The binder covers a surface of a bacterial nucleotidyltransferase family protein made up of an exposed β-strand edge, the loop that follows it and a few neighbouring side chains. It is a 93-residue minibinder that lays one strand along this edge, with helices reaching the target at either end. All structures and outcomes here are computed predictions, with nothing measured in the laboratory.

Target sequence: MTNTEAVRRVVDTLESLAIPYMVVGSFSSNAYSIPRATQDADFVIQLGDIPLARVVSELGDGYLLDPQMTFETITGTYRHVIRLSGSAFKIELFLLGDDAHDQERFRRRVRREGADGPFWLPTAEDVVVWKLRWSKQGRRNKDVDDVRNVLAVQDERLDFDYIHRWCDVHGTRALLDQIRATIPRDL

Starting binder sequence: SSPKEQIKEQLRAIFEEAMDMYRAGRAHELGEFTVSWELYEQLKDDRLFMRLVGDFFPLLRDLNQAAVAGAPEAELEDIARRFREVFEEIQRQ

Here is the predicted structure of the unmutated complex.
Amino acid sequence: MTNTEAVRRVVDTLESLAIPYMVVGSFSSNAYSIPRATQDADFVIQLGDIPLARVVSELGDGYLLDPQMTFETITGTYRHVIRLSGSAFKIELFLLGDDAHDQERFRRRVRREGADGPFWLPTAEDVVVWKLRWSKQGRRNKDVDDVRNVLAVQDERLDFDYIHRWCDVHGTRALLDQIRATIPRDL
Amino acid sequence: SSPKEQIKEQLRAIFEEAMDMYRAGRAHELGEFTVSWELYEQLKDDRLFMRLVGDFFPLLRDLNQAAVAGAPEAELEDIARRFREVFEEIQRQ
């Protein structure tokens, strides 16, 4: 089973169970920029009353729920990991919490057609906002590069008033401006 | 030990690490904490305990996020106090 097939299986399973979701992380930034390879797939999901064990059961053989759960202080969300048997690739499920921006980006999520079918993901603006916040606290160079690429490709199509408002809330405005200054103007 | 006692030990380790970082002026460096979710599943019907756990983690987030935002020390102290109160109630269960 390829990584792309595993991601599609997760999407199809969430949709069959009527679990609201969005694909986030590098898969989402790839949709708005020049794609790069990634070693995991990240989902935000709203389980409601559906047990996580039900989701794992519906995924079937070869999908193994890690017994550990992680709490992320950046957004106050719980994260579970599903590992693929015989692979280093992992599926990360973030449980939608009460963080104001996470709620906003989930409400604003869009449906796009991918190569293997449709899926939900954040807007380009929310990809930028979220990755800047995560980058500031996690100091991840990949997130900075992802933001730069989305900014460069989307350019004036982005709603910068929206981005600035959330960056001001999150204290990421200076980082945004620093990244924008690195983008060549004559592409 | 029982699932509840194991969870209380895990939360104690998290609490002590977080408070050590807070006292060192490093609450903005709080990141992520790992627990054994299978133990929590065994206790899902203990409503009071699970409510207290559900209060514990948001306070940990609040401490980190207030520090990241550069909140006044009095605000950090208030969050830390509430965090300790919830932790201590958990330990009494």

At the start, binder residues G31, F33, V35 and W37 form main-chain hydrogen bonds with target T73, F71, M69 and P67, respectively. Each variant is made from, and compared with, the best design so far, called the template.

## Variant 1: M19E, E32T and Q65R

Against the target, the variant with M19E, E32T and Q65R is predicted to perform far worse than the template. On the binder strand, T32 loses glutamate's salt bridge to target R79. In helix 3, R65 trades hydrogen bonds to target T73 and Q137 for a salt bridge to D99, but sits near the positively charged R133. Position 19, in helix 1, has no lasting target contact. Either electrostatic change at the interface could be costly, but their effects are not separated.

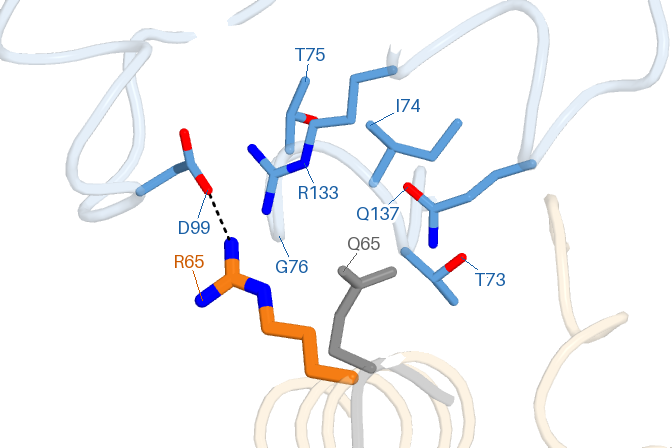
Q65R, with the old side chain in gray, the new in orange, and target residues including D99, R133 and Q137 in blue. In every panel, a dashed line is a polar contact in that particular model; the description keeps to bonds found in a majority of the models.

## Variant 2: F33N

Introducing F33N into the binder sharply decreases its predicted affinity. F33 pairs with target F71 through the main chain, and the variant cannot be placed reliably on the target. Asparagine could make the same main-chain bond, so the hydrophobic side chain may be needed to hold the strand in position.

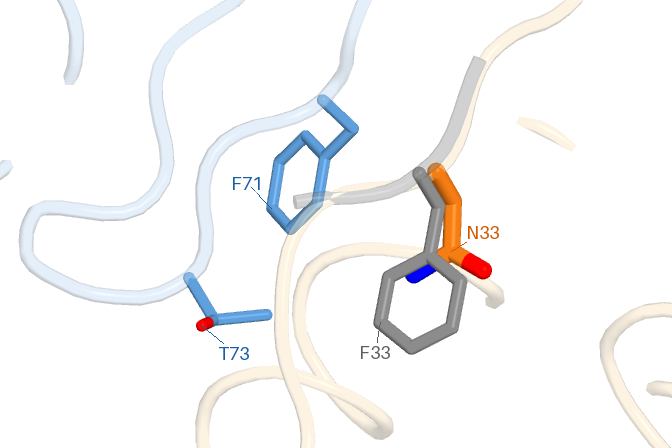
F33N beside target F71 and T73.

## Variant 3: T34L

According to the structural model, T34L decreases binding. On the strand, threonine hydrogen-bonds to target T70 and rests against Q68, whereas leucine only grazes these residues and M69. The loss probably reflects the missing hydroxyl, and perhaps also the missing β-branch, which favors an extended strand.

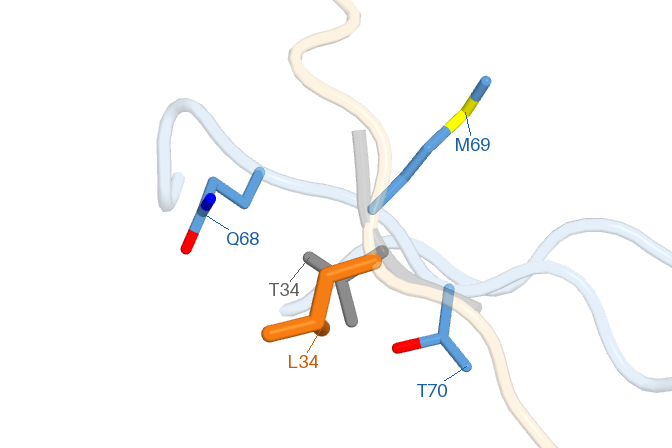
T34L beside target Q68, M69 and T70.

## Variant 4: E32Y and F57Y

Under E32Y and F57Y, predicted affinity moves steeply downward. Y32 still lies against target T70 and E72 but cannot form the salt bridge to R79. In helix 3, Y57 retains phenylalanine's contacts with target F71 and Y78. The lost charge pair is the visible difference, although a hydroxyl added among aromatic rings may also carry a cost.

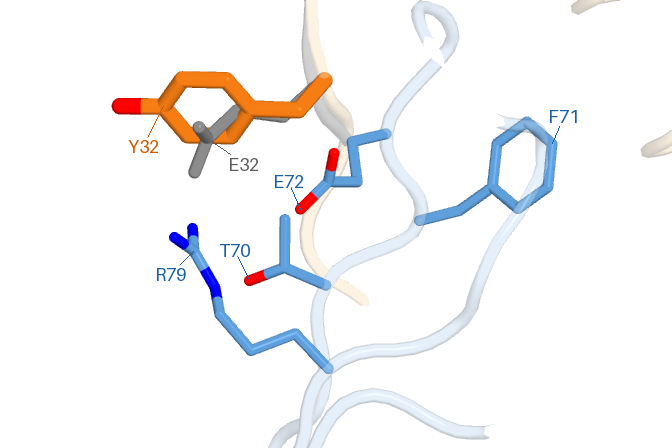
E32Y among target T70, E72 and R79.

## Variant 5: E38A and R61P

The model estimates that E38A and R61P diminish binding. Position 38, in helix 2, only brushes target P67 in either form. P61 keeps contact with target F71, T73 and G76 but lacks arginine's salt bridge to D98, and binder N64 disengages from target T73. Proline has no amide hydrogen and may also distort helix 3.

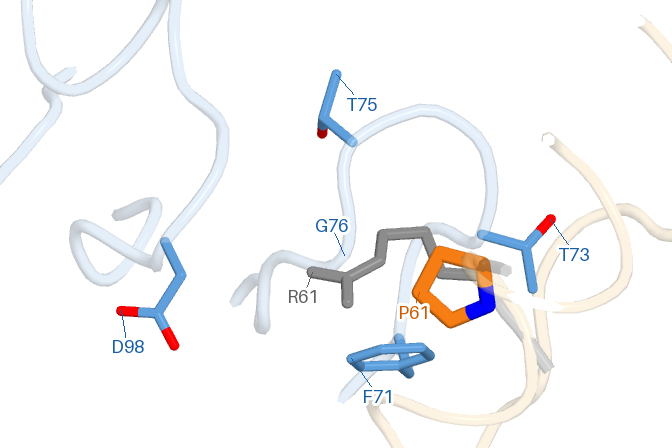
R61P near target F71, T73, G76 and D98.

## Variant 6: G31N, E32R and F33I

The variant with G31N, E32R and F33I is expected to perform worse than the template. N31, in the loop before the strand, loses glycine's hydrogen bonds to target T73. R32 pairs with target E72 but brings a positive charge close to R79, while I33 preserves the main-chain bond to F71. A less accommodating loop and charge repulsion are both plausible causes.

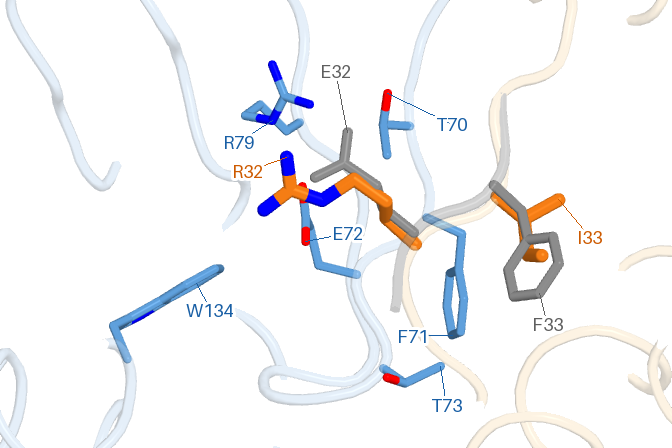
E32R and F33I near target F71, E72 and R79.

## Variant 7: L30Y and N64E

Introducing L30Y and N64E decreases the computed affinity. In the binder loop, Y30 leans on target T73, and its main-chain hydrogen bond shifts from T73 to K136. In helix 3, E64 still bonds to target T73 but no longer to Q137. Binder R61 and Q65 also lose contacts with the target loop, suggesting that this helix sits less well.

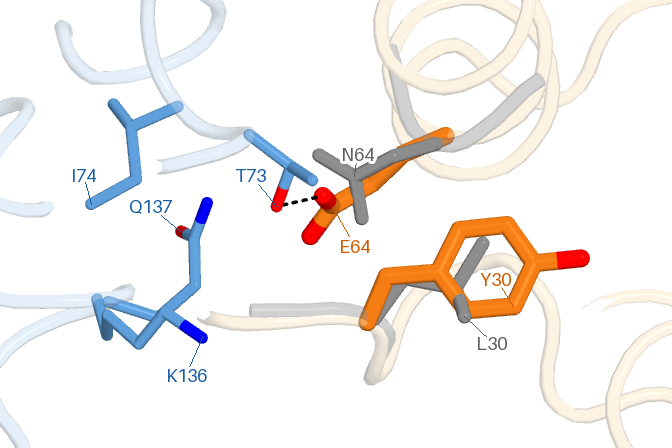
N64E and L30Y around target T73, K136 and Q137.

## Variant 8: E32R, R61V and N64H

In the structural model, E32R, R61V and N64H greatly decrease binding. No reliable arrangement of the complex emerges, so the new contacts are unknown. The changes remove the binder's salt-bridge partners for both target R79 and D98, a double loss that may underlie the result.

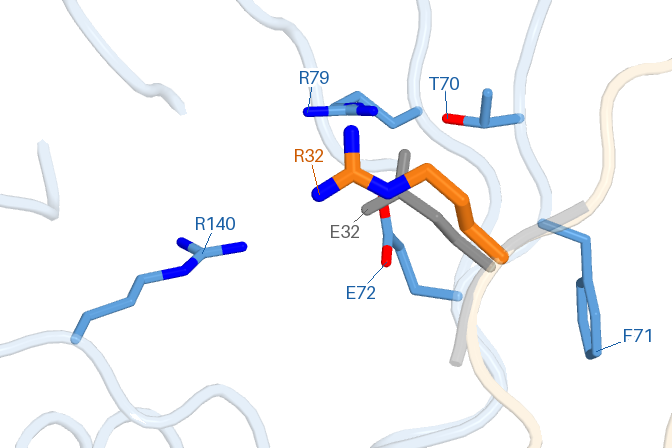
E32R with target T70, E72, R79 and R140.

## Variant 9: L60I, R61T and N64S

Under L60I, R61T and N64S, predicted affinity stays about the same. Within helix 3, position 60 remains peripheral, and S64 gives up asparagine's hydrogen bonds to target T73 and Q137. T61 loses the salt bridge to target D98 but bonds to the T73 main chain. That bond may compensate, or the lost contacts may contribute little. The template is retained.

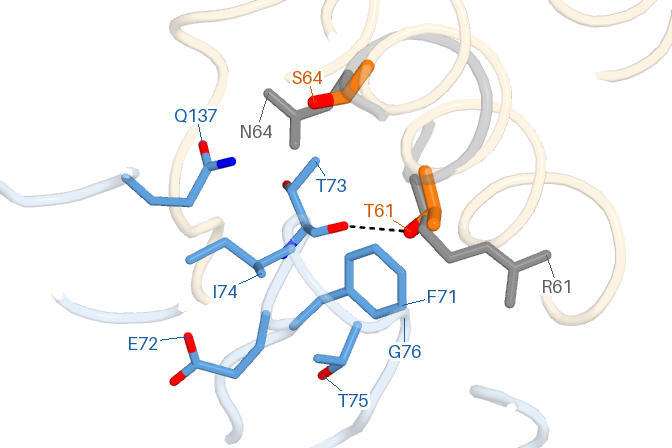
R61T and N64S near target T73, G76 and Q137.

## Variant 10: W37F, L60I and E77R

The model estimates that W37F, L60I and E77R boost binding. In helix 2, F37 keeps tryptophan's contacts with target L65, M69 and H80 and its main-chain bond to P67. It loses the side-chain hydrogen bonds but gains contact with target L52. I60 remains marginal, and position 77, in helix 4, makes no steady contact. The smaller ring may fit this largely hydrophobic pocket better, although its effect is not isolated. All three changes enter the template.

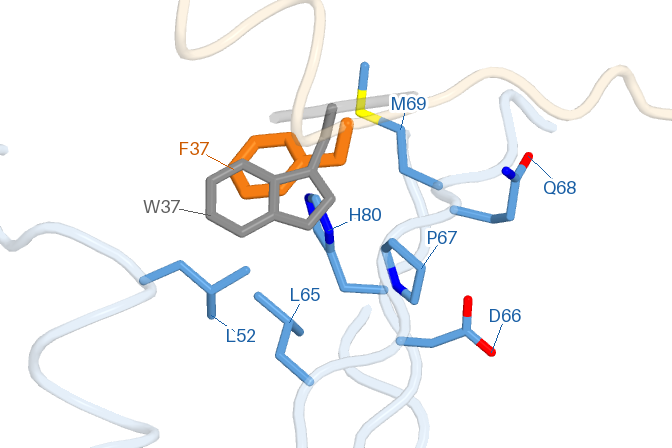
W37F among target L52, L65, M69 and H80.

## Variant 11: S36H

Against the target, the S36H variant is predicted to perform worse than the template. Serine, at the end of the strand, only skims target P67 and Q68, and histidine skims P67 alone. Neighbouring binder F37 loses contact with target L52, so the added bulk may shift that ring in its pocket.

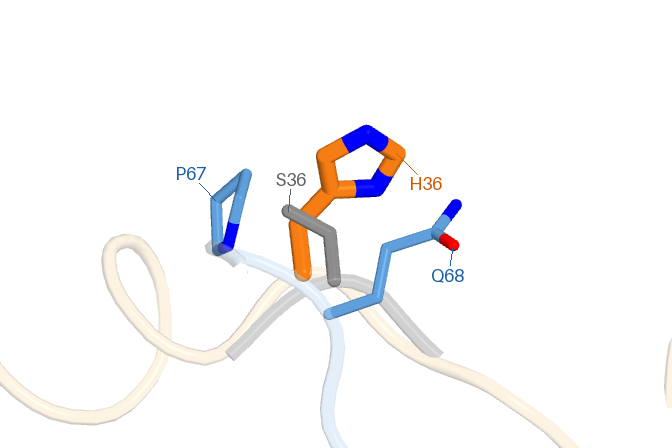
S36H beside target P67 and Q68.

## Variant 12: F37M and E38V

Introducing F37M and E38V greatly lowers the predicted affinity. M37 keeps the main-chain bond to target P67 and contact with M69 and H80, but no longer reaches L52 or L65. V38 largely loses glutamate's contact with target P67. A flexible methionine probably fills the pocket less well than a ring, and valine may also be unfavorable in helix 2.

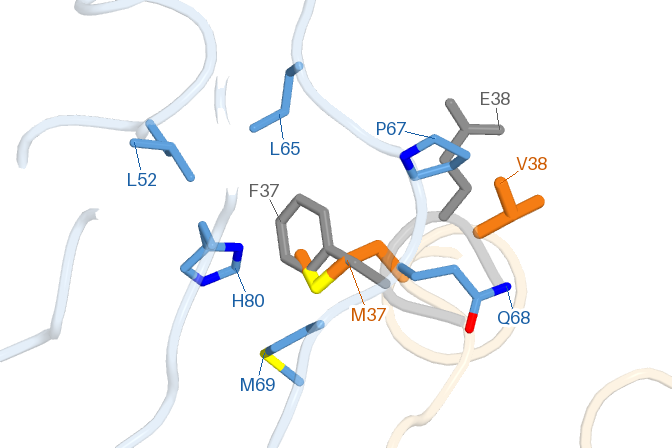
F37M and E38V near target L52, L65, P67 and M69.

## Variant 13: P58V

According to the structural model, P58V increases binding. Proline only grazes target F71, and valine has no persistent target contact. Binder Q65 shifts its hydrogen bond from the main chain of target I74 to that of T73. These contacts hardly explain the gain, which may come from a more regular helix 3 once proline is removed. P58V is carried forward.

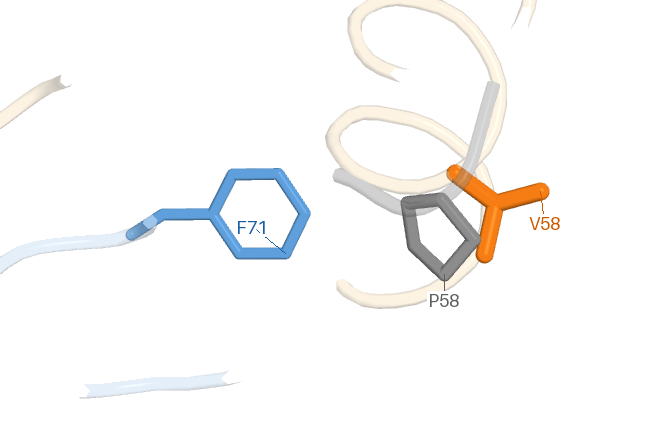
P58V with target F71.

## Variant 14: Y40L and I60L

Under Y40L and I60L, the modelled affinity moves upward. In helix 2, L40 makes less contact with target M69 than tyrosine does. The restored L60 now settles against target T73, as do binder L30 and F33, while Q65 loses its bond there. Closer hydrophobic packing around T73 may explain the gain, but neither change can be credited alone. Both enter the template.

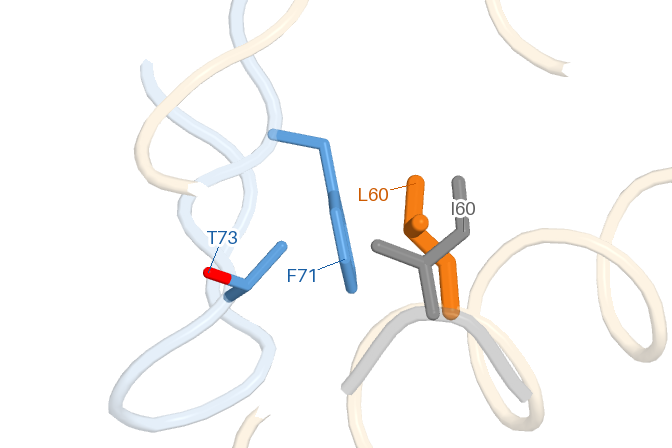
I60L beside target F71 and T73.

## Variant 15: N64H

The model estimates that N64H does not appreciably change binding. Histidine keeps asparagine's hydrogen bond and packing with target T73 and adds contact with I74, while binder L30 loses its packing on T73. These small differences appear to balance, and the template stands.

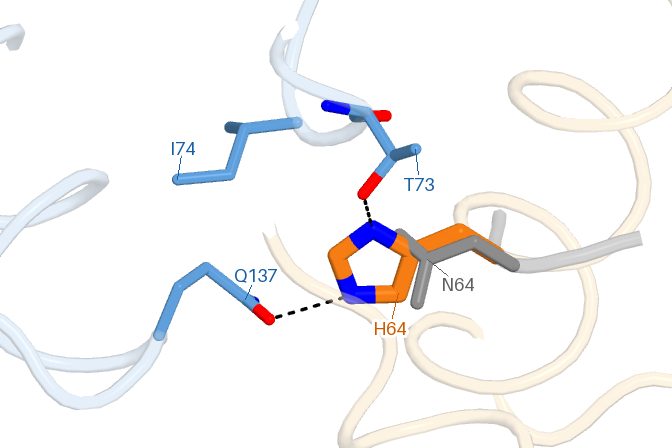
N64H near target T73, I74 and Q137.

## Variant 16: N64W

The N64W variant is predicted to perform on par with the template. Tryptophan replaces the hydrogen bond to target T73 with broader packing across T73, I74 and Q137. Binder R61 gains bonds to the target loop, while binder L30, F33 and L60 cease to pack there. The position seems tolerant of bulk without profiting from it, and N64 is retained.

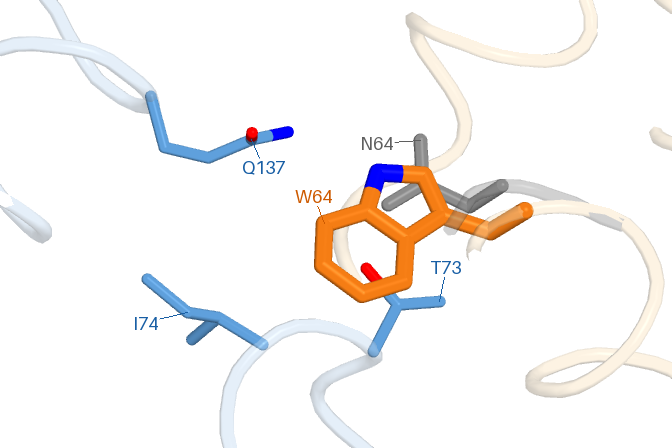
N64W near target T73, I74 and Q137.

## Variant 17: F37Y

Introducing F37Y leaves the predicted affinity essentially unchanged. Tyrosine reproduces phenylalanine's contacts with target L52, L65, M69 and H80 and the main-chain bond to P67. The pocket appears to accept either six-membered ring, with no evident benefit from the hydroxyl. The template keeps F37.

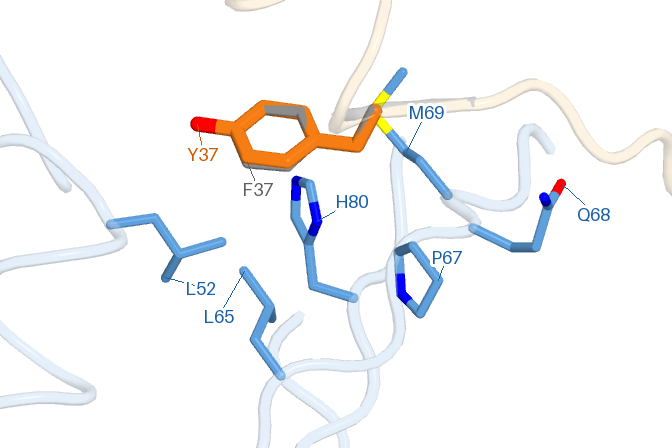
F37Y among target L52, L65, M69 and H80.

## Variant 18: S36R

In the structural model, S36R decreases binding. Like serine, arginine scarcely meets target P67 and Q68, but binder E38 loses its main-chain bond to P67, and binder L30 and R61 lose packing on the target loop. As with histidine, a large side chain here seems to disturb other contacts while adding none of its own.

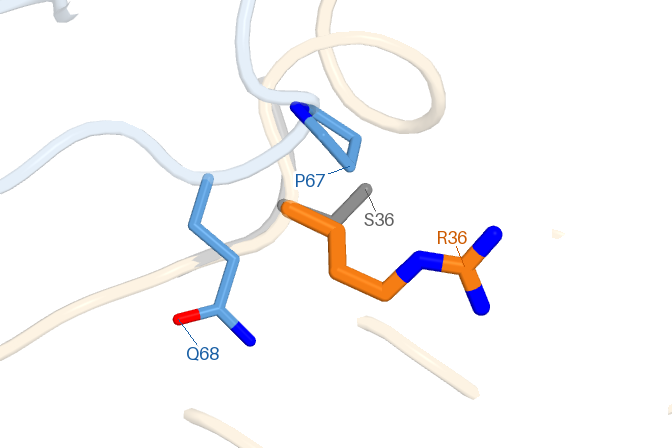
S36R beside target P67 and Q68.

## The resulting design and the target's preferences

The best design is variant 14, which is predicted to bind far better than the start. It carries W37F, Y40L, P58V and E77R, with position 60 returned to leucine.

Final binder sequence: SSPKEQIKEQLRAIFEEAMDMYRAGRAHELGEFTVSFELLEQLKDDRLFMRLVGDFFVLLRDLNQAAVAGAPEAELRDIARRFREVFEEIQRQ

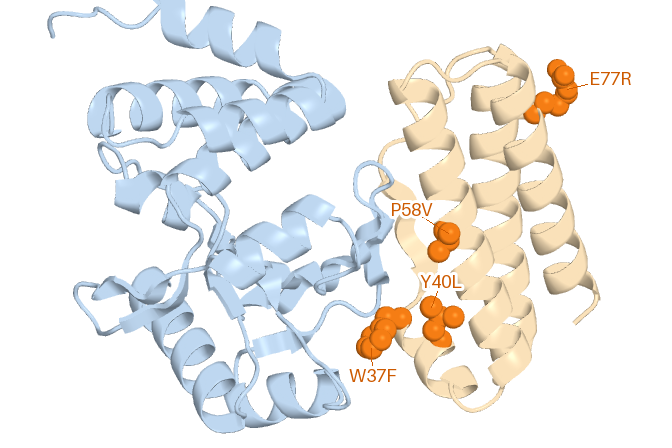
The whole final complex, with the target in pale blue, the binder in pale orange and the side chains that differ from the start as orange spheres.

The predictions favor a binder whose main chain, from G31 to E38, pairs with the target edge between T73 and P67. Along this stretch they favor glycine at 31, glutamate at 32 opposite target R79, a hydrophobic residue such as phenylalanine at 33, threonine at 34 and a small residue at 36. Position 37 is best served by phenylalanine or tyrosine, reaching into the target pocket of L52, L65, M69 and H80.

In helix 3, the favored design places F57 against target F71 and Y78, L60 against T73 and R61 near D98, with valine replacing proline at 58. The polar contacts here seem more negotiable: position 64 accepts asparagine, histidine or tryptophan, and one combination loses the D98 salt bridge at no evident cost. Single changes argue against asparagine at 33, leucine at 34 and bulk at 36. Combined changes argue, less directly, against losing the negative charge at 32, giving up the ring at 37 or placing proline at 61.